# A nanobody against Halonotius superoxide dismutase

The starting design is a 121-residue nanobody (VHH) whose three CDR loops rest on a largely helical patch of superoxide dismutase from Halonotius.

Target sequence: MSYELDPLPYEYDALEPHLDEQVLTWHHDTHHQGYVDGWNSAEETLAENRENHDFGSSAGAIRDVTHNSSGHILHDLFWQNMSSEGGDEPSGDLADRIAEDFGSYEAWKGEFEAAAGSASGWALLVYDTFSNQLRNVVVDNHDEGAVWGGHPVLALDVWEHSYYYDYGPNRGEFVDNFFEVVDWDEPSARYQQAVELFE

Starting nanobody: QVQLVETGGGLVQPGGSLRLSCAASGFEDLIILLGWARQVPGKGLEWVSYIVSNGRTYYQDSVKGRFTISRDNAKSTVYLQMNSLKPEDTAVYYCATAQFDLETGRLQDSWGQGTQVTVSS

This is the structural model for those sequences.
């Protein structure tokens, strides 16, 4: 079975002026597609190696699956938690849980922004099934720093290619502008799904 | 291949003004940033001000309200107007540019050789 790149949930210019149409087009159509292609290629290599009982390249291909599947999944999450109708603050159960676990929305956001500033890849809000609480996480290289059992709630891509075109080295301004396009309906749905699954 | 030509540095008294300019040429990829960084004695290199291709500007907090960046797109030239200069603004100022390869996502910075700005009585 081949994995496929899903279309963006909005027009390529829908997130302007926060994210430029040219960068969004490249980021989705070329960069994200590259992870899908890399994932499929690695799975084909593994299938051939199993059939031939020749495992010399299998460890490399397994690492490629981890890298490329994580790249695909994280970018998919990223596209889905933004929209032209985004912004504002979360509401409902997610907002209540953020206030409970972090003390306030502002405290959570400050901590999340610190994670985004330090990451070499991603900042995530996850529901941590081992502690039954929300947690900010830094994920480097798409696949480093994952919390085992962490269920993604919000994803922010802070690789330079995500923001440098629009903001230069000012990652902080990019992070501020991300909050202008966050579609909190999606993180709320992810949170509800995680709670239902683990409670 | 990218060439960055800086002018306008020099010696000035506290409270004075200077205008730096930088002409950039020889580009192979999309220019997405033109601006200025500085090397203050005893400190690392720090961004001072820049303009990205979409018109957004950045100013380091210590220079906001005193420095103004502008550009002439037709000439690929960026200017830094430095007013109310202070001794702590003494530094080598480097013109900088960034290029973005839209096919690979590769980012590449380029730097000039620098121009000395000295603010002293």
């Amino acid at each position: 079975m081949s994995y496929e790149l899903d279309p963006l949930p909005y027009e390529y210019d829908a997130l302007e002026p926060h994210l430029d149409e040219q960068v969004l087009t490249w980021h989705h159509d070329t960069h994200h597609q590259g992870y899908v292609d890399g994932w499929n290629s690695a799975e084909e290599t593994l299938a051939e190696n199993r059939e031939n009982h020749d495992f010399g390249s299998s460890a490399g291909a397994i690492r490629d699956v981890t890298h490329n599947s994580s790249g695909h999944i994280l970018h998919d999450l990223f596209w889905q938690n933004m929209s032209s109708e985004g912004g504002d603050e979360p509401s409902g159960d997610l907002a209540d849980r953020i206030a409970e676990d972090f003390g306030s929305y502002e405290a959570w956001k400050g901590e999340f922004e610190a994670a985004a500033g330090s990451a070499s890849g991603w900042a995530l809000l996850v529901y941590d099934t081992f502690s039954n609480q929300l947690r900010n996480v830094v994920v480097d290289n798409h696949d480093e720093g994952a919390v085992w059992g962490g269920h993604p709630v919000l994803a922010l891509d802070v690789w330079e290619h995500s923001y440098y075109y629009d903001y230069g080295p000012n990652r902080g301004e990019f992070v501020d502008n991300f909050f202008e396009v966050v579609d909190w309906d999606e993180p709320s749905a992810r949170y509800q799904q995680a709670v239902e699954l683990f409670e | 291949q990218v060439q960055l030509v800086e002018t306008g540095g020099g010696l000035v008294q506290p409270g004075g003004s200077l205008r730096l300019s930088c002409a950039a040429s020889g580009f192979e990829d999309l220019i997405i940033l033109l601006g200025w960084a500085r090397q203050v004695p005893g400190k690392g290199l720090e961004w001072v001000s820049y303009i990205v291709s979409n018109g957004r500007t950045y100013y380091q907090d210590s220079v906001k309200g005193r420095f103004t960046i502008s550009r002439d797109n037709a000439k690929s030239t960026v200017y830094l107007q430095m007013n109310s200069l202070k001794p702590e603004d003494t530094a080598v100022y480097y013109c900088a540019t960034a290029q973005f390869d839209l096919e690979t996502g590769r980012l590449q910075d380029s730097w000039g050789q620098g121009t000395q700005v000295t603010v002293s009585s």

Numbering runs sequentially along each chain and follows no antibody scheme. CDR1 lies against the target's Tyr164 and Tyr165. CDR2 follows the target from Asp166 to Asn170, with framework Trp47 on target Pro169. CDR3 meets the target's Trp26, Glu160, His161 and Tyr164.

All structures and binding effects here are computed predictions, not measurements. Each round makes substitutions in the working design, the best nanobody so far, and is compared with it. Substitutions carry forward only where stated.

## The CDR loops along the target's aromatic patch

Q: What does p.Phe100Asn do in CDR3?

A: It is predicted to impair binding severely. The binder's Phe100 packs against target Trp26 and His161, and with Asn the model cannot place the nanobody reliably. A small polar amide is probably a poor cover for these rings.

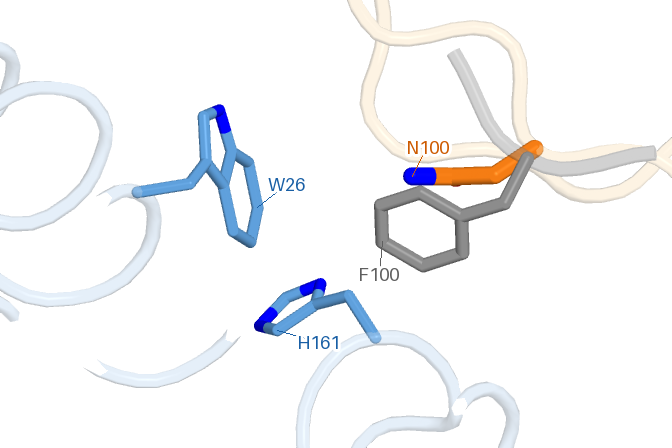
Substitution p.Phe100Asn, laid onto the earlier pose near target Trp26 and His161, with the old side chain gray, the new one orange and target residues blue. Dashes in these pictures mark polar contacts in a single prediction; the discussion ignores those that don't recur across predictions.

Q: How does p.Arg56Lys/p.Tyr58Ser/p.Leu102Ile fare?

A: The predicted loss is large, and the pose becomes uncertain. In the working design, Arg56 hydrogen-bonds to target Tyr167 and the Pro17 backbone, Tyr58 rests on target Asn170, and the Leu102 backbone bonds to target Trp26. Their separate contributions cannot be told apart here.

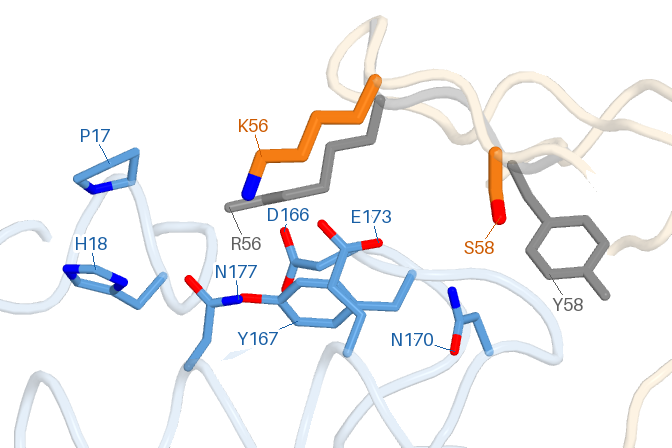
Substitutions p.Arg56Lys/p.Tyr58Ser, laid onto the earlier pose near target Pro17, Tyr167 and Asn170.

Q: What follows from p.Leu30Phe/p.Ile32Leu/p.Asn54Lys?

A: The combination is expected to hurt binding, and gives no dependable pose. It reshapes both CDR1 residues lying on target Tyr165, and replaces the binder's Asn54, which hydrogen-bonds to the side chain and backbone of target Asp166.

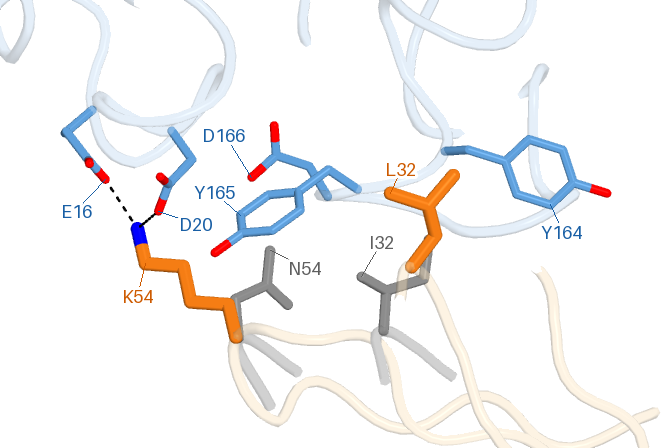
Substitutions p.Ile32Leu/p.Asn54Lys with target Asp20, Tyr164, Tyr165 and Asp166.

Q: And p.Leu30Phe/p.Val52Leu/p.Asn54Lys?

A: Predicted binding is about unchanged, so the working design stays. The binder's Phe30 still packs on target Tyr165, and Leu52 shifts from target Asp166 and Tyr167 to Tyr167 and Gly168. Lys54 trades the bonds to target Asp166 for a salt bridge with Asp20, while the binder's Tyr50 loses its hydrogen bonds to the target backbone. These changes may cancel out.

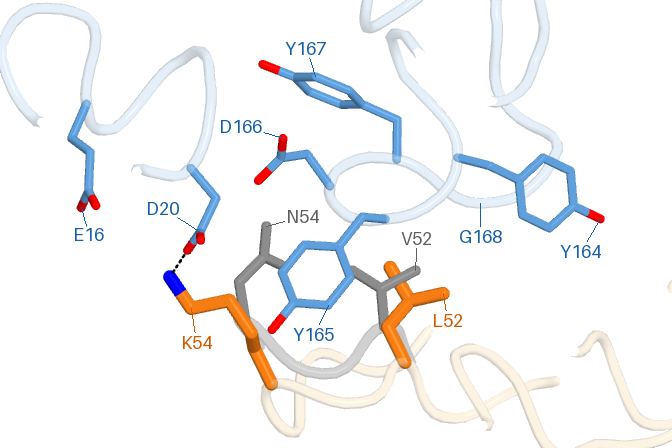
Substitutions p.Val52Leu/p.Asn54Lys with target Asp20, Asp166, Tyr167 and Gly168.

## CDR2 and the neighboring loops

Q: What does p.Arg56Lys do alone?

A: This variant is predicted to bind far more weakly, with no settled pose. Lys keeps the charge but lacks the flat guanidinium group of Arg. That group probably lets the binder's Arg56 lie against target Tyr167 while hydrogen-bonding to both it and the Pro17 backbone.

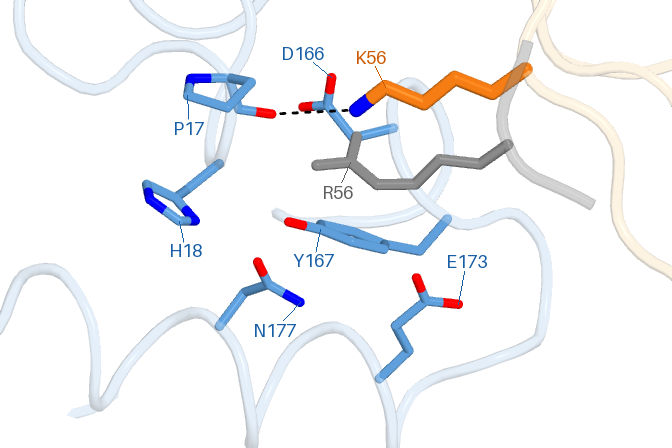
Substitution p.Arg56Lys with target Pro17 and Tyr167.

Q: What about p.Ile32Leu alone, in CDR1?

A: It is predicted to weaken binding sharply, and the placement becomes unreliable. The binder's Ile32 packs on target Tyr164 and Tyr165. Leu is equally hydrophobic but branches farther from the backbone, so the likely problem is its shape among these particular neighbors.

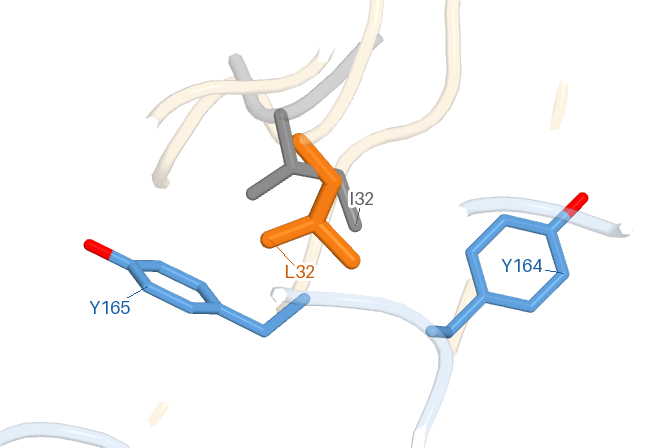
Substitution p.Ile32Leu with target Tyr164 and Tyr165.

Q: How does p.Tyr50His/p.Val52Ser/p.Phe100Val compare?

A: It brings a large predicted loss and no trustworthy pose. The binder's Tyr50 and Val52 together cover the target from Asp166 to Asn170, and Phe100 covers target Trp26 and His161. All the replacements are smaller, so reduced packing is a plausible cause.

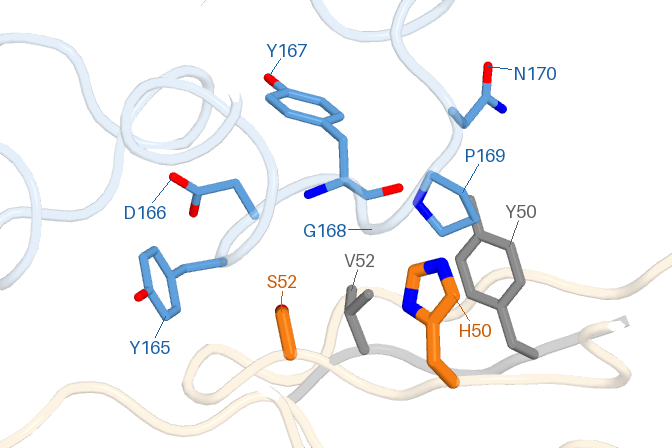
Substitutions p.Tyr50His/p.Val52Ser with the target stretch from Tyr165 to Asn170.

## CDR3 and the edges of the interface

Q: What is the effect of p.Leu107Val?

A: Predicted binding hardly moves, and the substitution is not kept. The shorter side chain holds on to target Tyr164 but no longer reaches Glu160, while the binder's Phe100 moves from target Trp26 to Tyr165. Position 107 seems to tolerate a smaller hydrophobic residue.

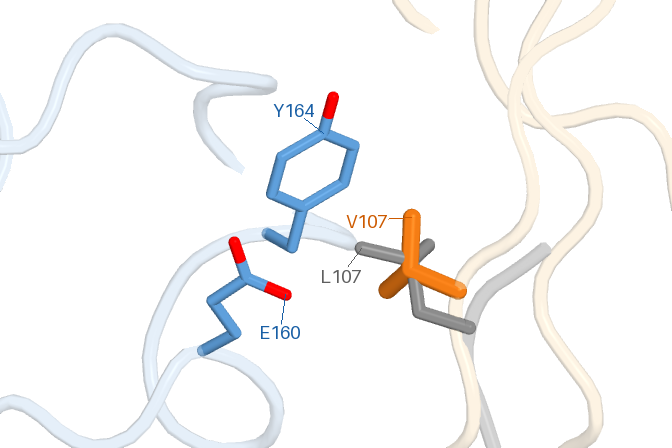
Substitution p.Leu107Val with target Glu160 and Tyr164.

Q: What comes of p.Ser53Phe/p.Arg56Asn/p.Leu102Ser?

A: These are expected to hurt binding badly, and the pose is unresolved. A bulky ring replaces the binder's Ser53, which only grazes target Tyr165, and Leu102 near target Trp26 turns small and polar. Given the result with Lys56, losing the Arg56 bonds could be explanation enough.

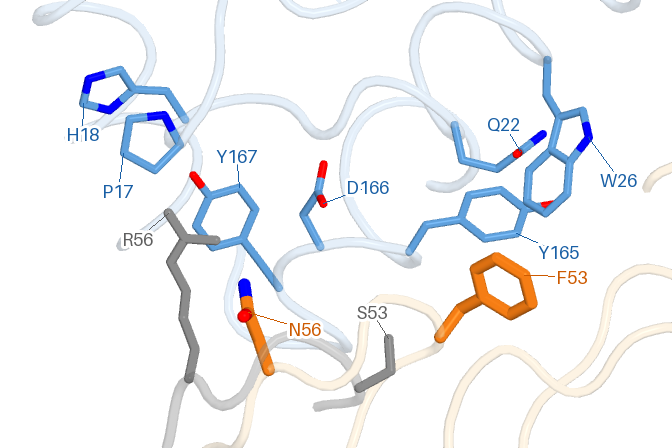
Substitutions p.Ser53Phe/p.Arg56Asn with target Pro17, Tyr165 and Tyr167.

Q: How does the nanobody respond to p.Ile32Val/p.Thr57Arg/p.Leu102Glu?

A: It is predicted to bind much more weakly, without a clear pose. The binder's Val32 offers less surface to target Tyr164 and Tyr165, and Glu102 brings charge near target Trp26. Its Thr57 has no steady contact to lose. No one substitution can be blamed.

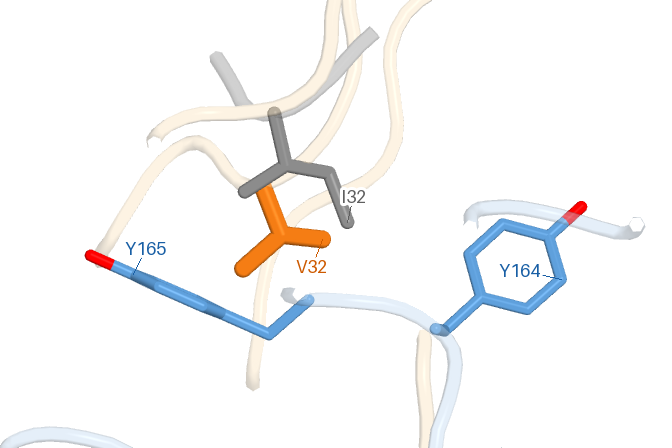
Substitution p.Ile32Val with target Tyr164 and Tyr165.

Q: What does p.Ile32Lys/p.Arg56Gly/p.Phe100Tyr do?

A: The set is predicted to impair binding greatly, leaving the placement in doubt. It puts a charge where the binder's Ile32 meets the target tyrosines and removes the Arg56 side chain altogether. Either could mask the effect of the added hydroxyl at binder position 100.

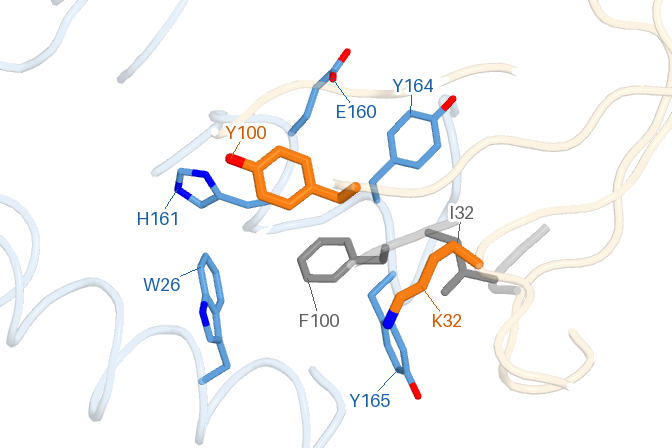
Substitutions p.Ile32Lys/p.Phe100Tyr, laid onto the earlier pose near target Trp26, His161, Tyr164 and Tyr165.

Q: What happens with p.Tyr58Glu/p.Glu103Ile/p.Gly105Trp?

A: A large loss is predicted, and no firm pose emerges. The binder gives up the Tyr58 ring on target Asn170. Its Glu103 and Gly105 only brush target Trp26 and nearby residues, so their contacts explain little, though Trp105 may be too bulky.

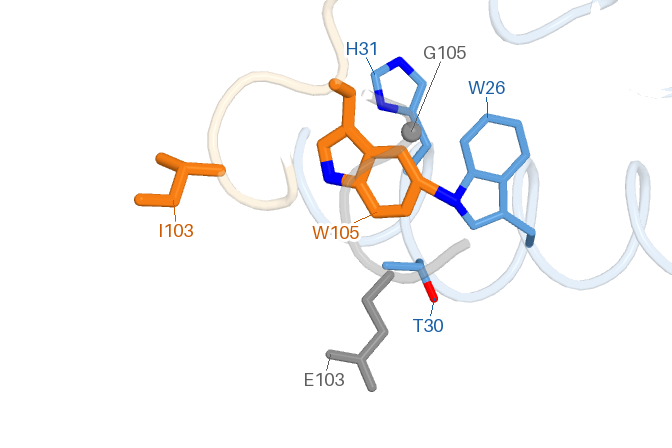
Substitutions p.Glu103Ile/p.Gly105Trp with target Trp26, Thr30 and His31.

## CDR1 and the target's tyrosines

Q: How does p.Leu30His/p.Leu33Val/p.Thr104Ser fare?

A: It is predicted to weaken binding, and the pose is uncertain. The binder's Leu30 and Leu33 pack on target Tyr165 and Tyr164 respectively, and more polar or shorter side chains may cover them less well. Its Thr104 makes only glancing contact with target Trp26.

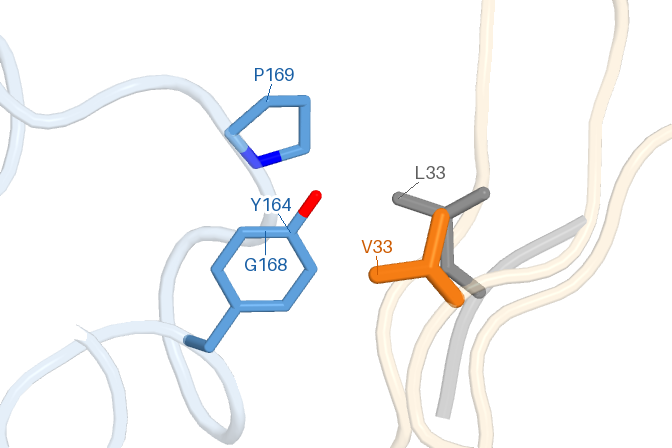
Substitution p.Leu33Val with target Tyr164, Gly168 and Pro169.

Q: And p.Leu33Glu/p.Ser53Asn/p.Gly105Ser?

A: This variant is expected to bind far more weakly, and cannot be placed with confidence. The binder's Ser53 and Gly105 have little contact to lose. Suspicion falls on Glu33, a carboxylate where Leu packs against target Tyr164, but this round does not isolate it.

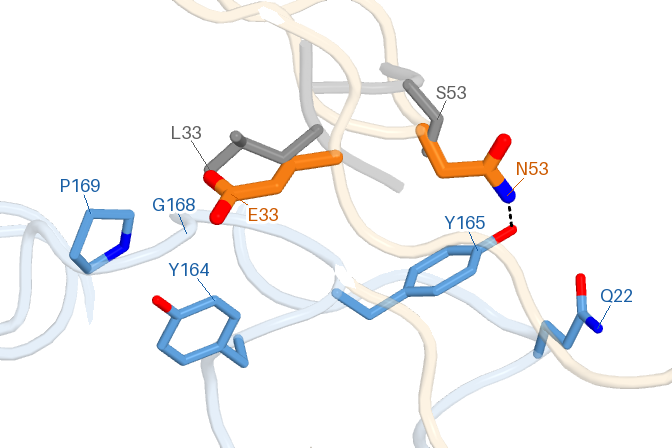
Substitutions p.Leu33Glu/p.Ser53Asn with target Tyr164, Tyr165 and Pro169.

## The target's acidic residues and Trp26

Q: What is the effect of p.Asn54Lys/p.Phe100Leu/p.Asp109His?

A: It is predicted to improve binding, and becomes the working design. The binder's Lys54 exchanges hydrogen bonds to target Asp166 for salt bridges with Glu16 and Asp20. Leu100 keeps target Trp26 but releases His161. Where Asp109 scarcely meets target Tyr164, His109 packs on it and hydrogen-bonds to target Glu160.

Adding positive charge and removing negative charge plausibly suits this acidic surface, even though the binder's Leu30 and Tyr50 lose some contacts. The credit is shared, and Lys54 brings no predicted gain in its earlier combinations.

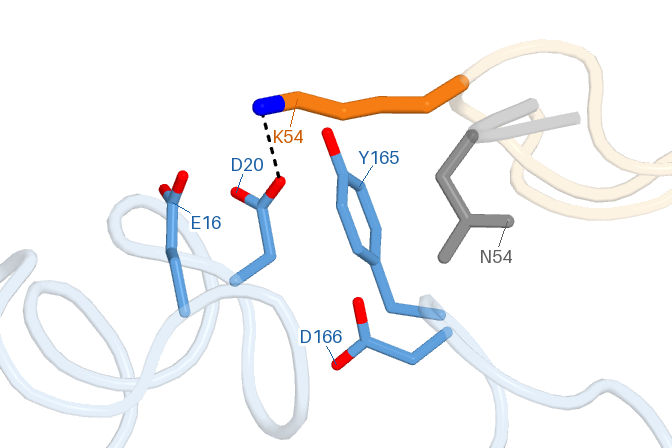
Substitution p.Asn54Lys with target Glu16, Asp20, Tyr165 and Asp166.

Q: What does p.Gly105Leu do to this working design?

A: The nanobody is predicted to bind more tightly, and Leu105 is carried forward. Gly hardly reaches target Trp26, His31 and His161, whereas Leu packs on each, apparently filling a gap among the rings. The binder's Leu30 also gains contact with target Trp26, and Leu107 with target His161.

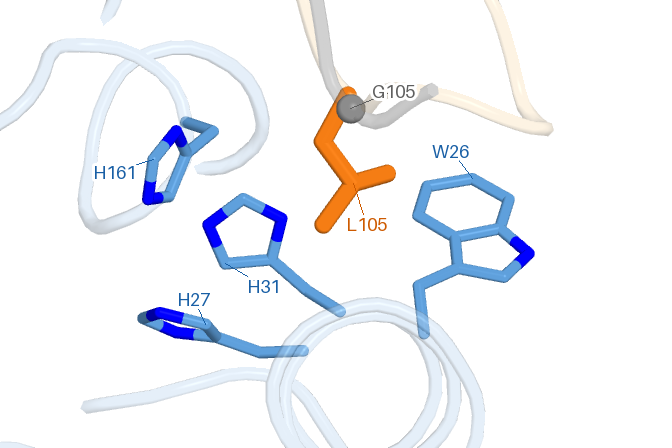
Substitution p.Gly105Leu with target Trp26, His27, His31 and His161.

## Where CDR1 meets CDR2

Q: What follows from p.Ile32Leu/p.Ser53Asn/p.Leu102Met?

A: The predicted loss is large, so the working design stays. The new residues keep the old packing on target Tyr164, Tyr165 and Trp26, and the binder's Asn53 adds a hydrogen bond to target Tyr165. Elsewhere, the binder's His109 switches its bond from target Glu160 to Tyr164, Tyr50 loses its bond to the target Tyr167 backbone, and Leu107 leaves target His161. These shifts do not clearly explain so large an effect.

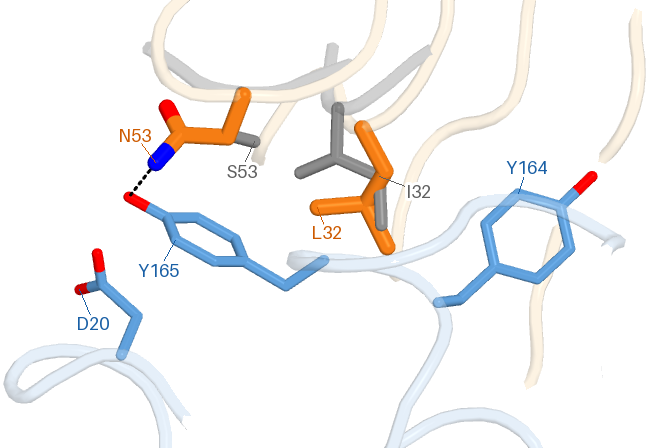
Substitutions p.Ile32Leu/p.Ser53Asn with target Asp20, Tyr164 and Tyr165.

Q: What follows from p.Ile32Leu/p.Val52Leu/p.Ser53Ala?

A: This set is predicted to strengthen binding, and is adopted. The binder's Leu52 packs on target Tyr167 and Gly168, which Val only skims in the working design. Ala53 stays on target Tyr165, while Leu32 keeps Tyr164 and leaves Tyr165. Salt bridges form from the binder's Lys54 to target Asp166 and from Arg56 to target Glu173, although Tyr50 loses its bond to target Tyr167 and Leu105 leaves target His161.

Leu32 alone is a large predicted loss in the starting design, so its effect seems to depend on its neighbors. None of these substitutions can claim the gain individually.

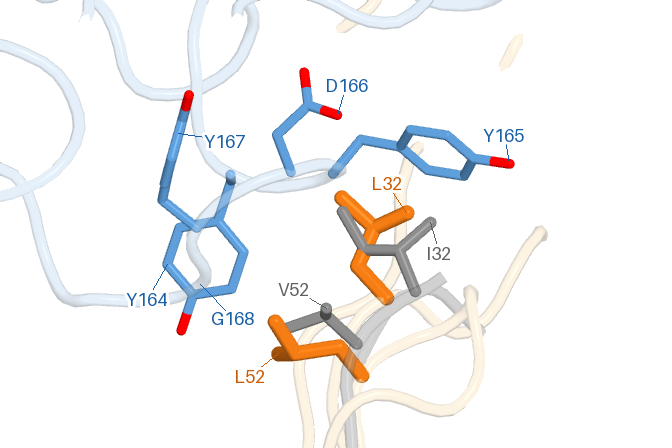
Substitutions p.Ile32Leu/p.Val52Leu with the target stretch from Tyr164 to Gly168.

## What this target wants from a binder

The best design carries p.Ile32Leu/p.Val52Leu/p.Ser53Ala/p.Asn54Lys/p.Phe100Leu/p.Gly105Leu/p.Asp109His. It is predicted to bind far more tightly than the start, with a confidently modelled interface.

Its sequence: QVQLVETGGGLVQPGGSLRLSCAASGFEDLILLLGWARQVPGKGLEWVSYILAKGRTYYQDSVKGRFTISRDNAKSTVYLQMNSLKPEDTAVYYCATAQLDLETLRLQHSWGQGTQVTVSS

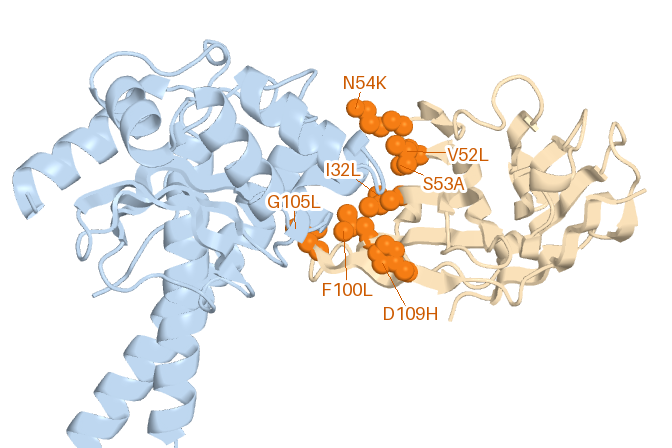
The whole final complex, with the target pale blue, the binder pale orange and side chains that differ from the start as orange spheres.

The predictions favor hydrophobic side chains over the target's aromatic patch. Binder leucines 30, 100, 102 and 105 gather around target Trp26, and leucines 32, 33 and 107 cover target Tyr164. Leu105 is the only predicted gain traced to a single substitution. Alongside, the binder's Ala53 rests on target Tyr165, Leu52 on Tyr167 and Gly168, and Trp47 and Tyr50 on Pro169.

They also favor basic or hydrogen-bonding residues opposite the target's acids: binder Lys54 for Asp20 and Asp166, Arg56 for Glu173, and His109 for Glu160.

They argue against replacing the binder's Arg56, even with Lys, against a small polar residue at position 100, and against changing Ile32 to Leu on its own. Charged residues at binder positions 32, 33 and 102 also look best avoided, though that evidence comes only from combined substitutions.